Target, a TTHB210-like domain-containing protein from Cytophagales: MKNLWLCVSLALLLGACAKDDANQPSTQTAPAVAIGNGKANTWVNLDGQGNPTAMGFTLSKGALDQLPATLPGTDFMLALPDAATQKTPFRHVMINWNPLGHEPAGIYDVPHFDFHFYMMPMAEVMQIPPYAVNPTGFDKVPAAAYLPTGYVKNPGGVPAMGAHWTDVSSPELHGQPFTETFIYGSYNSHVTFWEPMVALSYLRTNPTLEQDIKQPAQYETPGYYPTHFSILAKADGSYDVSLSNFVKR
Starting binder, a nanobody (a single antibody domain): QVQLQESGGGLVQAGGSLRLTCALSERISSFNAMGWFRQPPGKEREFVASLLWRFGVKHYTDSVKGRFTISRDNAENTLYLQMNSLKTEDTAVYYCAASRSFRGWSEDDYGYWGQGTQVTVSS

A model of the two together, with the target as the first chain:
Amino acid sequence: MKNLWLCVSLALLLGACAKDDANQPSTQTAPAVAIGNGKANTWVNLDGQGNPTAMGFTLSKGALDQLPATLPGTDFMLALPDAATQKTPFRHVMINWNPLGHEPAGIYDVPHFDFHFYMMPMAEVMQIPPYAVNPTGFDKVPAAAYLPTGYVKNPGGVPAMGAHWTDVSSPELHGQPFTETFIYGSYNSHVTFWEPMVALSYLRTNPTLEQDIKQPAQYETPGYYPTHFSILAKADGSYDVSLSNFVKR
Amino acid sequence: QVQLQESGGGLVQAGGSLRLTCALSERISSFNAMGWFRQPPGKEREFVASLLWRFGVKHYTDSVKGRFTISRDNAENTLYLQMNSLKTEDTAVYYCAASRSFRGWSEDDYGYWGQGTQVTVSS
Repeated sequence: MKNLWLCVSLALLLGACAKDDANQPSTQTAPAVAIGNGKANTWVNLDGQGNPTAMGFTLSKGALDQLPATLPGTDFMLALPDAATQKTPFRHVMINWNPLGHEPAGIYDVPHFDFHFYMMPMAEVMQIPPYAVNPTGFDKVPAAAYLPTGYVKNPGGVPAMGAHWTDVSSPELHGQPFTETFIYGSYNSHVTFWEPMVALSYLRTNPTLEQDIKQPAQYETPGYYPTHFSILAKADGSYDVSLSNFVKR
Repeated sequence: QVQLQESGGGLVQAGGSLRLTCALSERISSFNAMGWFRQPPGKEREFVASLLWRFGVKHYTDSVKGRFTISRDNAENTLYLQMNSLKTEDTAVYYCAASRSFRGWSEDDYGYWGQGTQVTVSS
């Protein structure tokens, strides 16, 4: 609600009868979703001007325990706080638990998570059909400037998701064990998601992972975009999965 | 442990209607996608319809659009397939399926299956 007149606009146009101190850093959180024996919830950190500095989600203690073994896997949909959806391109987060992993065999066929940060409303994502029904939607690629150098499109695509772009330099594609990788996604010529993928076995080492997100030359939609990705295992048994170092583009 | 049980099949004349019911042993709201599949005589099992829980998103195979309706009842813990204007080509064993994923298109998207119920449409 952008309209503050609902307080009958007593003094100022912005409608709230009294104002909080707008120049303090803050955090907004979204409701938690049950996962394993724990929960997950998204959050966004804001500076004193209300601009995002970090966003992501926390996996609570127990969230990695008793994950369902059911194939093909379990999806957990997480809402984002309003400030994140208003200032960034992101609309929601999907955690995909893959108990036996997925293709290609020998690379990603181990238990792992996909962390989809979608730049597209969930209702629209859910209508994405199989590749055979609409090949054009998957085969229309974004302009090269909107994808990082060294990302290559996988053939085909995945319904209710999109086409996947892999970093050709990622170690698991060159004989190293899979621990984590960072995927870009597209549909109908637009970049529609970012997808860190993280092996369960790697998370259980209680990592401190810090890395830059490979950036495209340009972003199609103006907004705040994160440039850093991290996974922090915390002393209380929880994990923070974070996108940070936002720049206005 | 999760069990799905179809009922409501039978013999019906072309142009008639049937409603299939799928009872679940677990709360239906614990699944992200529910679906109906069918296996015509001598053919492989094929997709019929799906319902993705959260946004009411429904998918149908082209040959049943406008004639079949997928729905659910959370209180009764039940999935339905209303089949109207039935054709002899609709003759098949019908299966209900459930998934904890949001992909609701192919057999590979579903991890839980019923035993099936026979639908026979006579001319």

Residues are numbered sequentially along each chain as shown, so the nanobody numbers do not follow an antibody scheme. No laboratory affinities lie behind what follows: the structures and the binding outcomes alike are computed predictions.

The site on the target combines a greasy patch with a rim of loops. Met77 and Met94 lie in strands, and Met122, Ala123 and Met126 in helices. Around them run loop residues rich in proline: Pro68 to Gly73 on one stretch, Ile128 to Pro130 and Val158 to Met161 on others. Asp75, in a strand, supplies a negative charge and backbone groups for hydrogen bonds.

The starting nanobody meets this site with all three of its variable loops. In CDR1, the side chain of Asn32 hydrogen-bonds to the backbone of Asp75. In CDR2, Leu52, Phe55 and Val57 lie against the methionine patch, and the His59 side chain bonds to the backbone of Met126. In CDR3, Arg100 rests on Thr74 and shares a backbone-to-backbone hydrogen bond with Asp75; Phe102 sits among Asp75, Met77, Met94 and Met126; Trp105 covers Pro129, Pro130 and Pro159; and Tyr112 both touches Thr70 and hydrogen-bonds to it. Each round below changes the working design, meaning the best one so far.

Does D109Y strengthen the binding of the nanobody to the target?

No, the predicted binding gets weaker. Asp109, in CDR3, makes only slight contact with the target's Pro72. The tyrosine does more, lying against Pro72 and Pro159, and elsewhere Ser101 gains a hydrogen bond to Asp75 while Arg103 reaches Met161. The contacts therefore don't explain the drop; a longer contact list is not always a better interface. Asp109 stays.

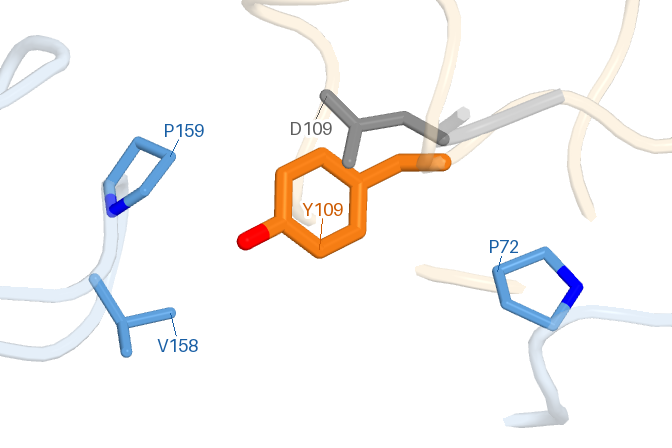
D109Y at the target's Pro72, Val158 and Pro159, with the old side chain in gray, the new one in orange and the target's residues in blue. Here and below, any dashes link polar atoms that lie close in one sampled model; the text follows the consensus of the predictions, so the two can differ.

Label the R100L variant as gain, loss, or neutral with respect to binding.

Gain, by prediction. Position 100 is in CDR3, beside Thr74. Leucine keeps both contacts that arginine made: the packing on Thr74 and the backbone-to-backbone bond with Asp75. Ser101 also picks up a hydrogen bond to Asp75. The arginine had no salt bridge in the model, so a likely reason is that an uncharged side chain suits this spot better than a charge left without a partner. Leu100 is carried forward.

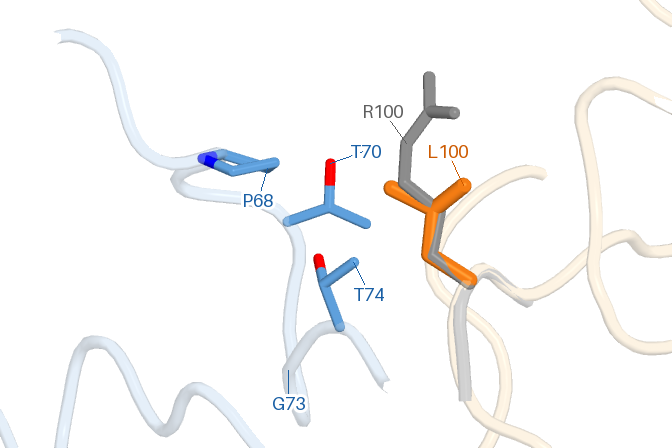
R100L beside the target's Pro68, Thr70, Gly73 and Thr74.

Determine whether the L100F variant retains, exceeds, or falls short of the binding of the working design.

It is predicted to fall far short. Phenylalanine is as uncharged as leucine, and it keeps the packing on Thr74 and the backbone bond with Asp75. What disappears is at a neighbor: Tyr112 loses both its hydrogen bond to Thr70 and its packing there. Perhaps the bulkier ring takes up room that the tyrosine needs. Leu100 stays.

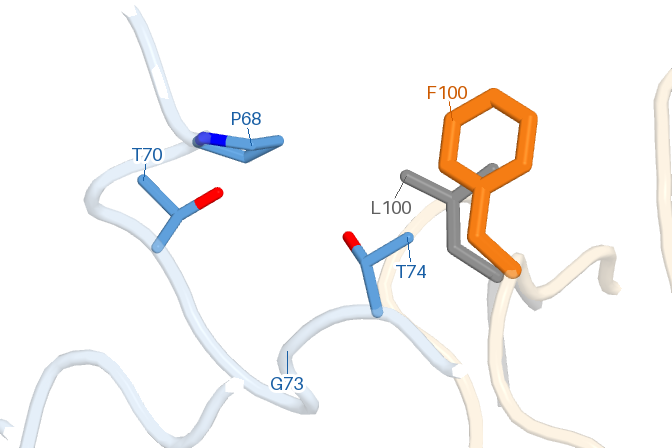
L100F beside the target's Pro68, Thr70, Gly73 and Thr74.

Does S101R/F102H strengthen the binding of the nanobody to the target?

No, binding is predicted to get much weaker. Both positions are in CDR3. Before the change, Ser101 hydrogen-bonds to Asp75, while Phe102 fills the space among Asp75, Met77, Met94 and Met126 and bonds to Asp75 through its own backbone. Afterwards Arg101 forms a salt bridge with Asp75 and lies on Pro72, but His102 has left the methionines and only grazes the target's His102 and Glu103. The whole nanobody is also placed differently. A polar histidine is probably a poor replacement for phenylalanine among methionines, though the two mutations arrive together and their effects can't be separated. Neither is kept.

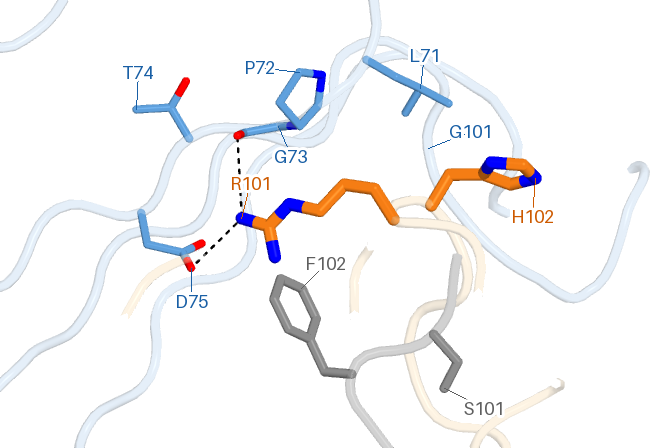
S101R and F102H near the target's Leu71, Pro72, Gly73, Thr74, Asp75 and Gly101, with the old binder laid onto the new pose.

Label the G111L variant as gain, loss, or neutral with respect to binding.

Loss, and a large one by prediction. Gly111, near the end of CDR3, lightly touches Thr70 and Leu71. For the leucine, the model gives no placement firm enough to read contacts from. Glycine has no side chain at all, so a plausible reading is that there is little spare room here for a bulky one. Gly111 stays.

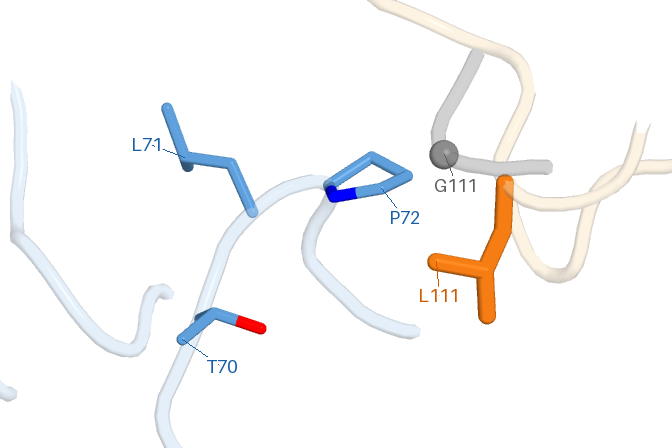
G111L near the target's Thr70, Leu71 and Pro72.

Determine whether the V57I/L100G variant retains, exceeds, or falls short of the binding of the working design.

It falls short, according to the prediction. In CDR2, Val57 rests on Gln127, and the isoleucine shifts to Met126. In CDR3, Gly100 keeps the backbone bond with Asp75 but gives up the packing on Thr74, as a residue without a side chain must. There are gains: Arg103 touches Ala160, the Trp105 side chain bonds to the backbone of Ile128, and Gly111 forms a backbone-to-backbone bond with Leu71. Against them, Tyr112 loses its hydrogen bond to Thr70. The missing leucine side chain may well matter, but the pair doesn't show which mutation is responsible. Val57 and Leu100 both stay.

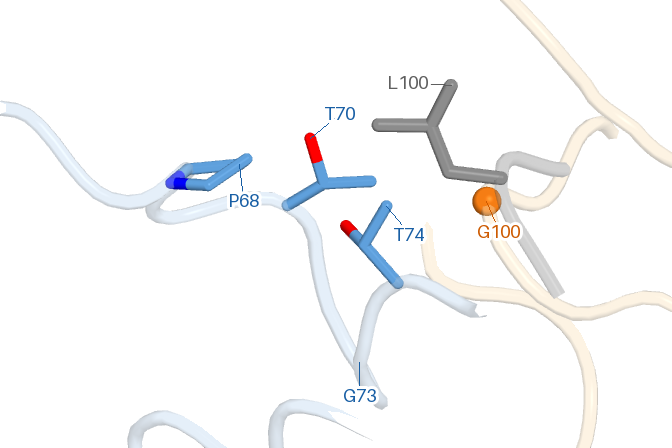
L100G beside the target's Pro68, Thr70, Gly73 and Thr74.

Does Y112H strengthen the binding of the nanobody to the target?

No, the predicted binding weakens. Tyr112, at the end of CDR3, packs on Thr70 and hydrogen-bonds to it. His112 holds no lasting contact with the target. His59 partly makes up for this, its side chain bonding to the backbone of Met126 and its ring lying on Gln127. Histidine is smaller than tyrosine, which may be why it can't hold on to Thr70. Tyr112 stays.

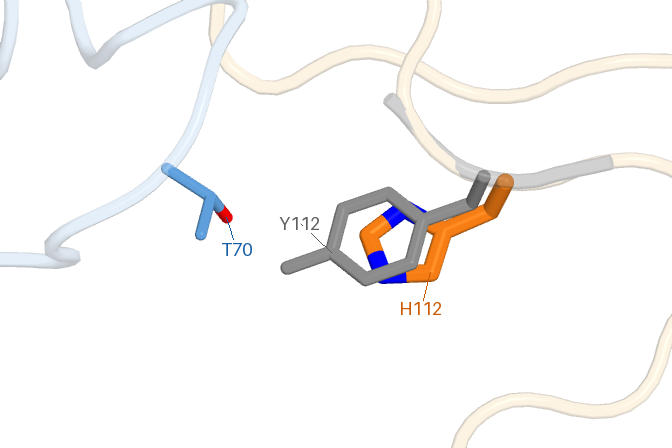
Y112H at the target's Thr70.

Label the N32Y/R103W variant as gain, loss, or neutral with respect to binding.

Loss, again a large one by prediction. In the working design, the CDR1 residue Asn32 uses its side chain to bond to the backbone of Asp75, and Arg103 in CDR3 lies on Pro159. Neither new aromatic residue is placed reliably by the model, so there are no new contacts to compare. The result stays unexplained, and it can't be assigned to one mutation or the other. Asn32 and Arg103 are both retained.

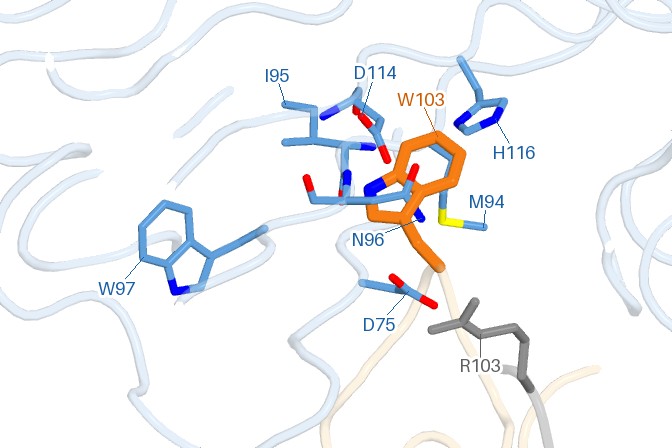
R103W near the target's Asp75, Met94, Ile95, Asn96, Trp97, Asp114 and His116, with the variant laid onto the earlier design's pose.

Determine whether the Y112S variant retains, exceeds, or falls short of the binding of the working design.

It is predicted to fall short. Serine keeps a hydroxyl group but loses the aromatic ring, and both the packing on Thr70 and the hydrogen bond to it go. The His59 side chain gains a bond to the backbone of Met126, which doesn't rescue the design. As with histidine here, the likely trouble is a side chain too small to do the tyrosine's work. Tyr112 stays.

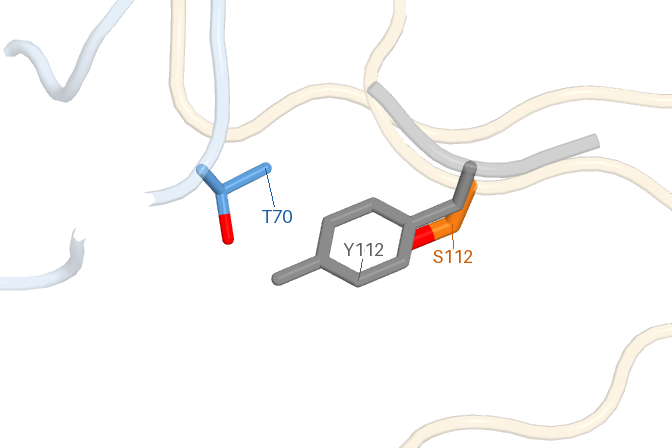
Y112S at the target's Thr70.

Does S101T strengthen the binding of the nanobody to the target?

Yes, it strengthens binding in the prediction. Ser101 in CDR3 hydrogen-bonds to Asp75. That bond is no longer seen with threonine, which instead packs on Pro72, Gly73 and Asp75. Elsewhere the His59 side chain bonds to the backbone of Met126, while Val57 gives up Gln127. Threonine has one more methyl group than serine, and that extra surface against the loop probably helps. Thr101 joins Leu100 in the working design.

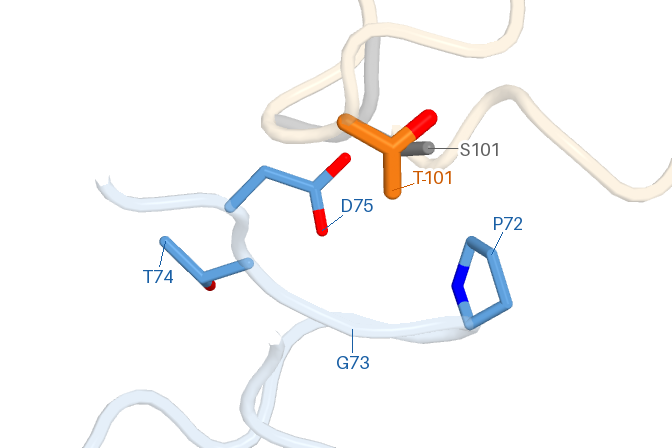
S101T beside the target's Pro72, Gly73, Thr74 and Asp75.

Label the G111V variant as gain, loss, or neutral with respect to binding.

Loss, and the predicted drop is large. Gly111 only brushes Thr70 and Leu71; Val111 packs on Thr70. Yet Tyr112 loses both its packing on Thr70 and its hydrogen bond there, and a new contact from Arg54 in CDR2 to Met77 doesn't make up for it. Valine is smaller than leucine but still bulkier than glycine, so it may be crowding out the tyrosine. Gly111 stays.

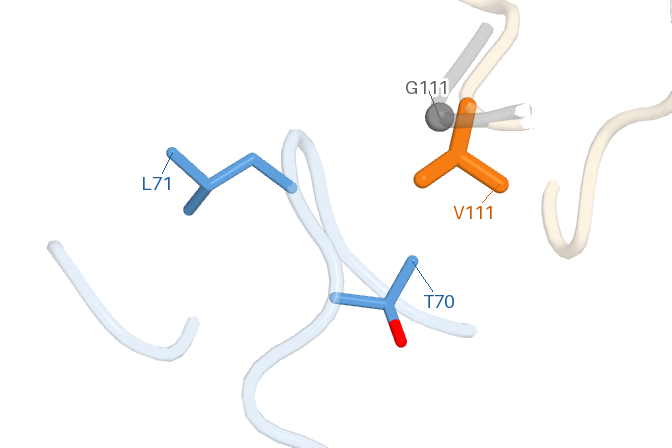
G111V at the target's Thr70 and Leu71.

Determine whether the V57I/D108K variant retains, exceeds, or falls short of the binding of the working design.

It exceeds it, by prediction. Val57 in CDR2 packs on Met126, and Ile57 reaches Ala123 as well. Asp108 in CDR3 slightly touches Pro72, and Lys108 does no more, although the charge there has switched from negative to positive. Isoleucine's larger greasy surface offers a reasonable explanation for the new contact, but the two mutations come together, so the credit can't be divided. Both Ile57 and Lys108 are carried forward.

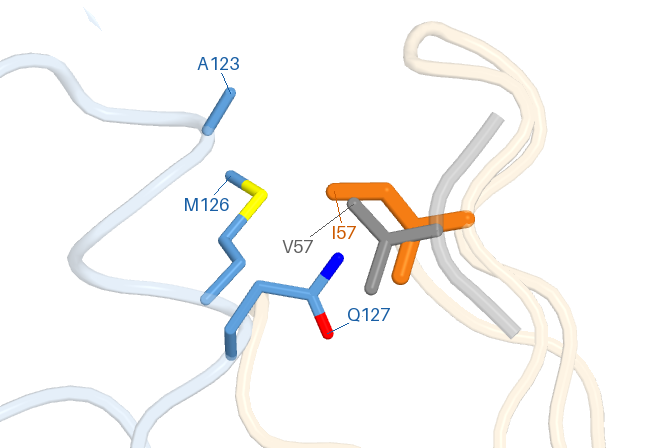
V57I at the target's Ala123, Met126 and Gln127.

Does L100R strengthen the binding of the nanobody to the target?

No, it is predicted to weaken binding. This puts the starting residue back, now in an improved background. Leu100 packs on Thr70 and Thr74 and shares the backbone bond with Asp75, and Arg100 makes exactly the same contacts. The difference must lie in something the contact list doesn't capture, and the arginine's charge, with no salt bridge to satisfy it, is a fair guess. Leu100 stays.

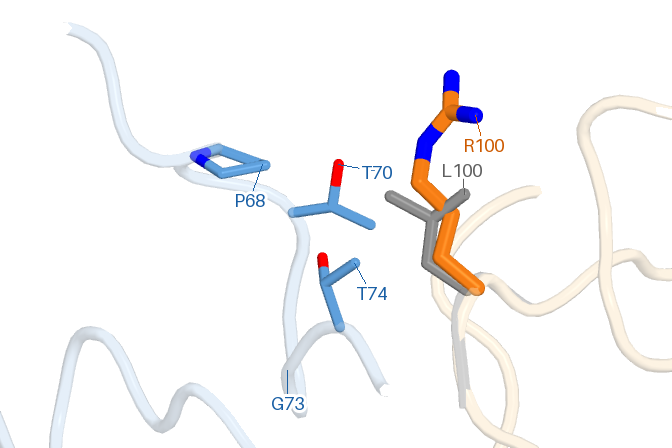
L100R beside the target's Pro68, Thr70, Gly73 and Thr74.

Label the F102Y variant as gain, loss, or neutral with respect to binding.

Neutral: predicted binding is about the same. Tyrosine packs on Asp75, Met77, Met94 and Met126 just as phenylalanine does, and the backbone hydrogen bond to Asp75 remains. The two side chains share an aromatic ring, which probably accounts for the tie. With nothing gained, the working design keeps Phe102.

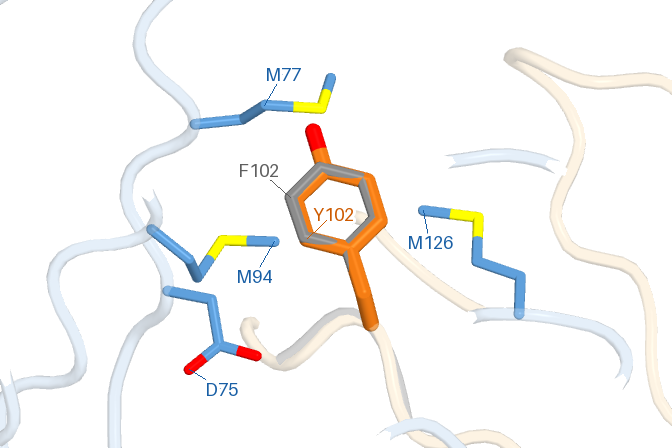
F102Y among the target's Asp75, Met77, Met94 and Met126.

The best design overall is therefore the one carrying V57I/R100L/S101T/D108K, and it is predicted to bind far better than the starting nanobody. In its model Arg103 also forms a salt bridge with Asp75, and the Trp105 side chain bonds to the backbone of Ile128.

Best design: QVQLQESGGGLVQAGGSLRLTCALSERISSFNAMGWFRQPPGKEREFVASLLWRFGIKHYTDSVKGRFTISRDNAENTLYLQMNSLKTEDTAVYYCAASLTFRGWSEKDYGYWGQGTQVTVSS

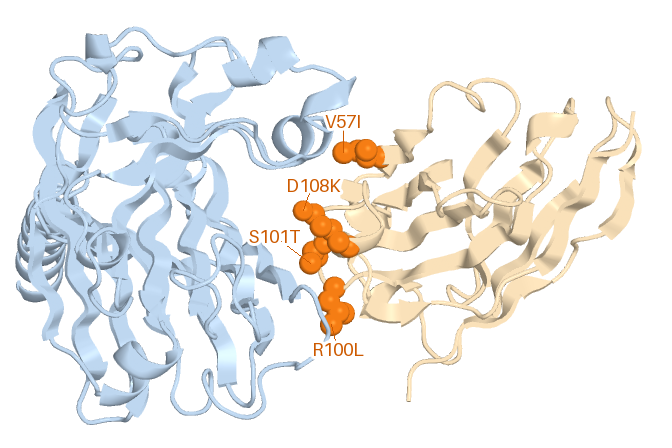
The whole final complex, with the target in pale blue, the binder in pale orange and the side chains that differ from the start as orange spheres.

What does this target want from a binder? The predictions favor greasy side chains over the methionine patch. Position 102 needs an aromatic ring, with phenylalanine and tyrosine equally good; histidine fared badly there, though only alongside S101R. Leu52 and Phe55 serve the same patch but were never varied. Isoleucine at 57 looks suitable, yet it appeared once in a better pair and once in a worse one, so its own effect is unproven, as is that of Lys108.

Near Thr70 and Thr74, position 100 favors leucine. Arginine is worse in two backgrounds and phenylalanine much worse; glycine also lost, but together with V57I. At 101, threonine is preferred to serine, while arginine was tested only in the failed pair. Tyrosine at 112 should stay, since histidine and serine both lose Thr70, and its neighbor 111 should remain glycine, since leucine and valine both cost a great deal.

Asp75 is a natural anchor, met by Asn32, by the backbone at 100 and 102, and by Arg103. Changing Asn32 and Arg103 together to large aromatics is best avoided, though which one does the harm is unknown. Finally, D109Y is a caution: it added contacts and still lost, so contacts alone shouldn't decide a design.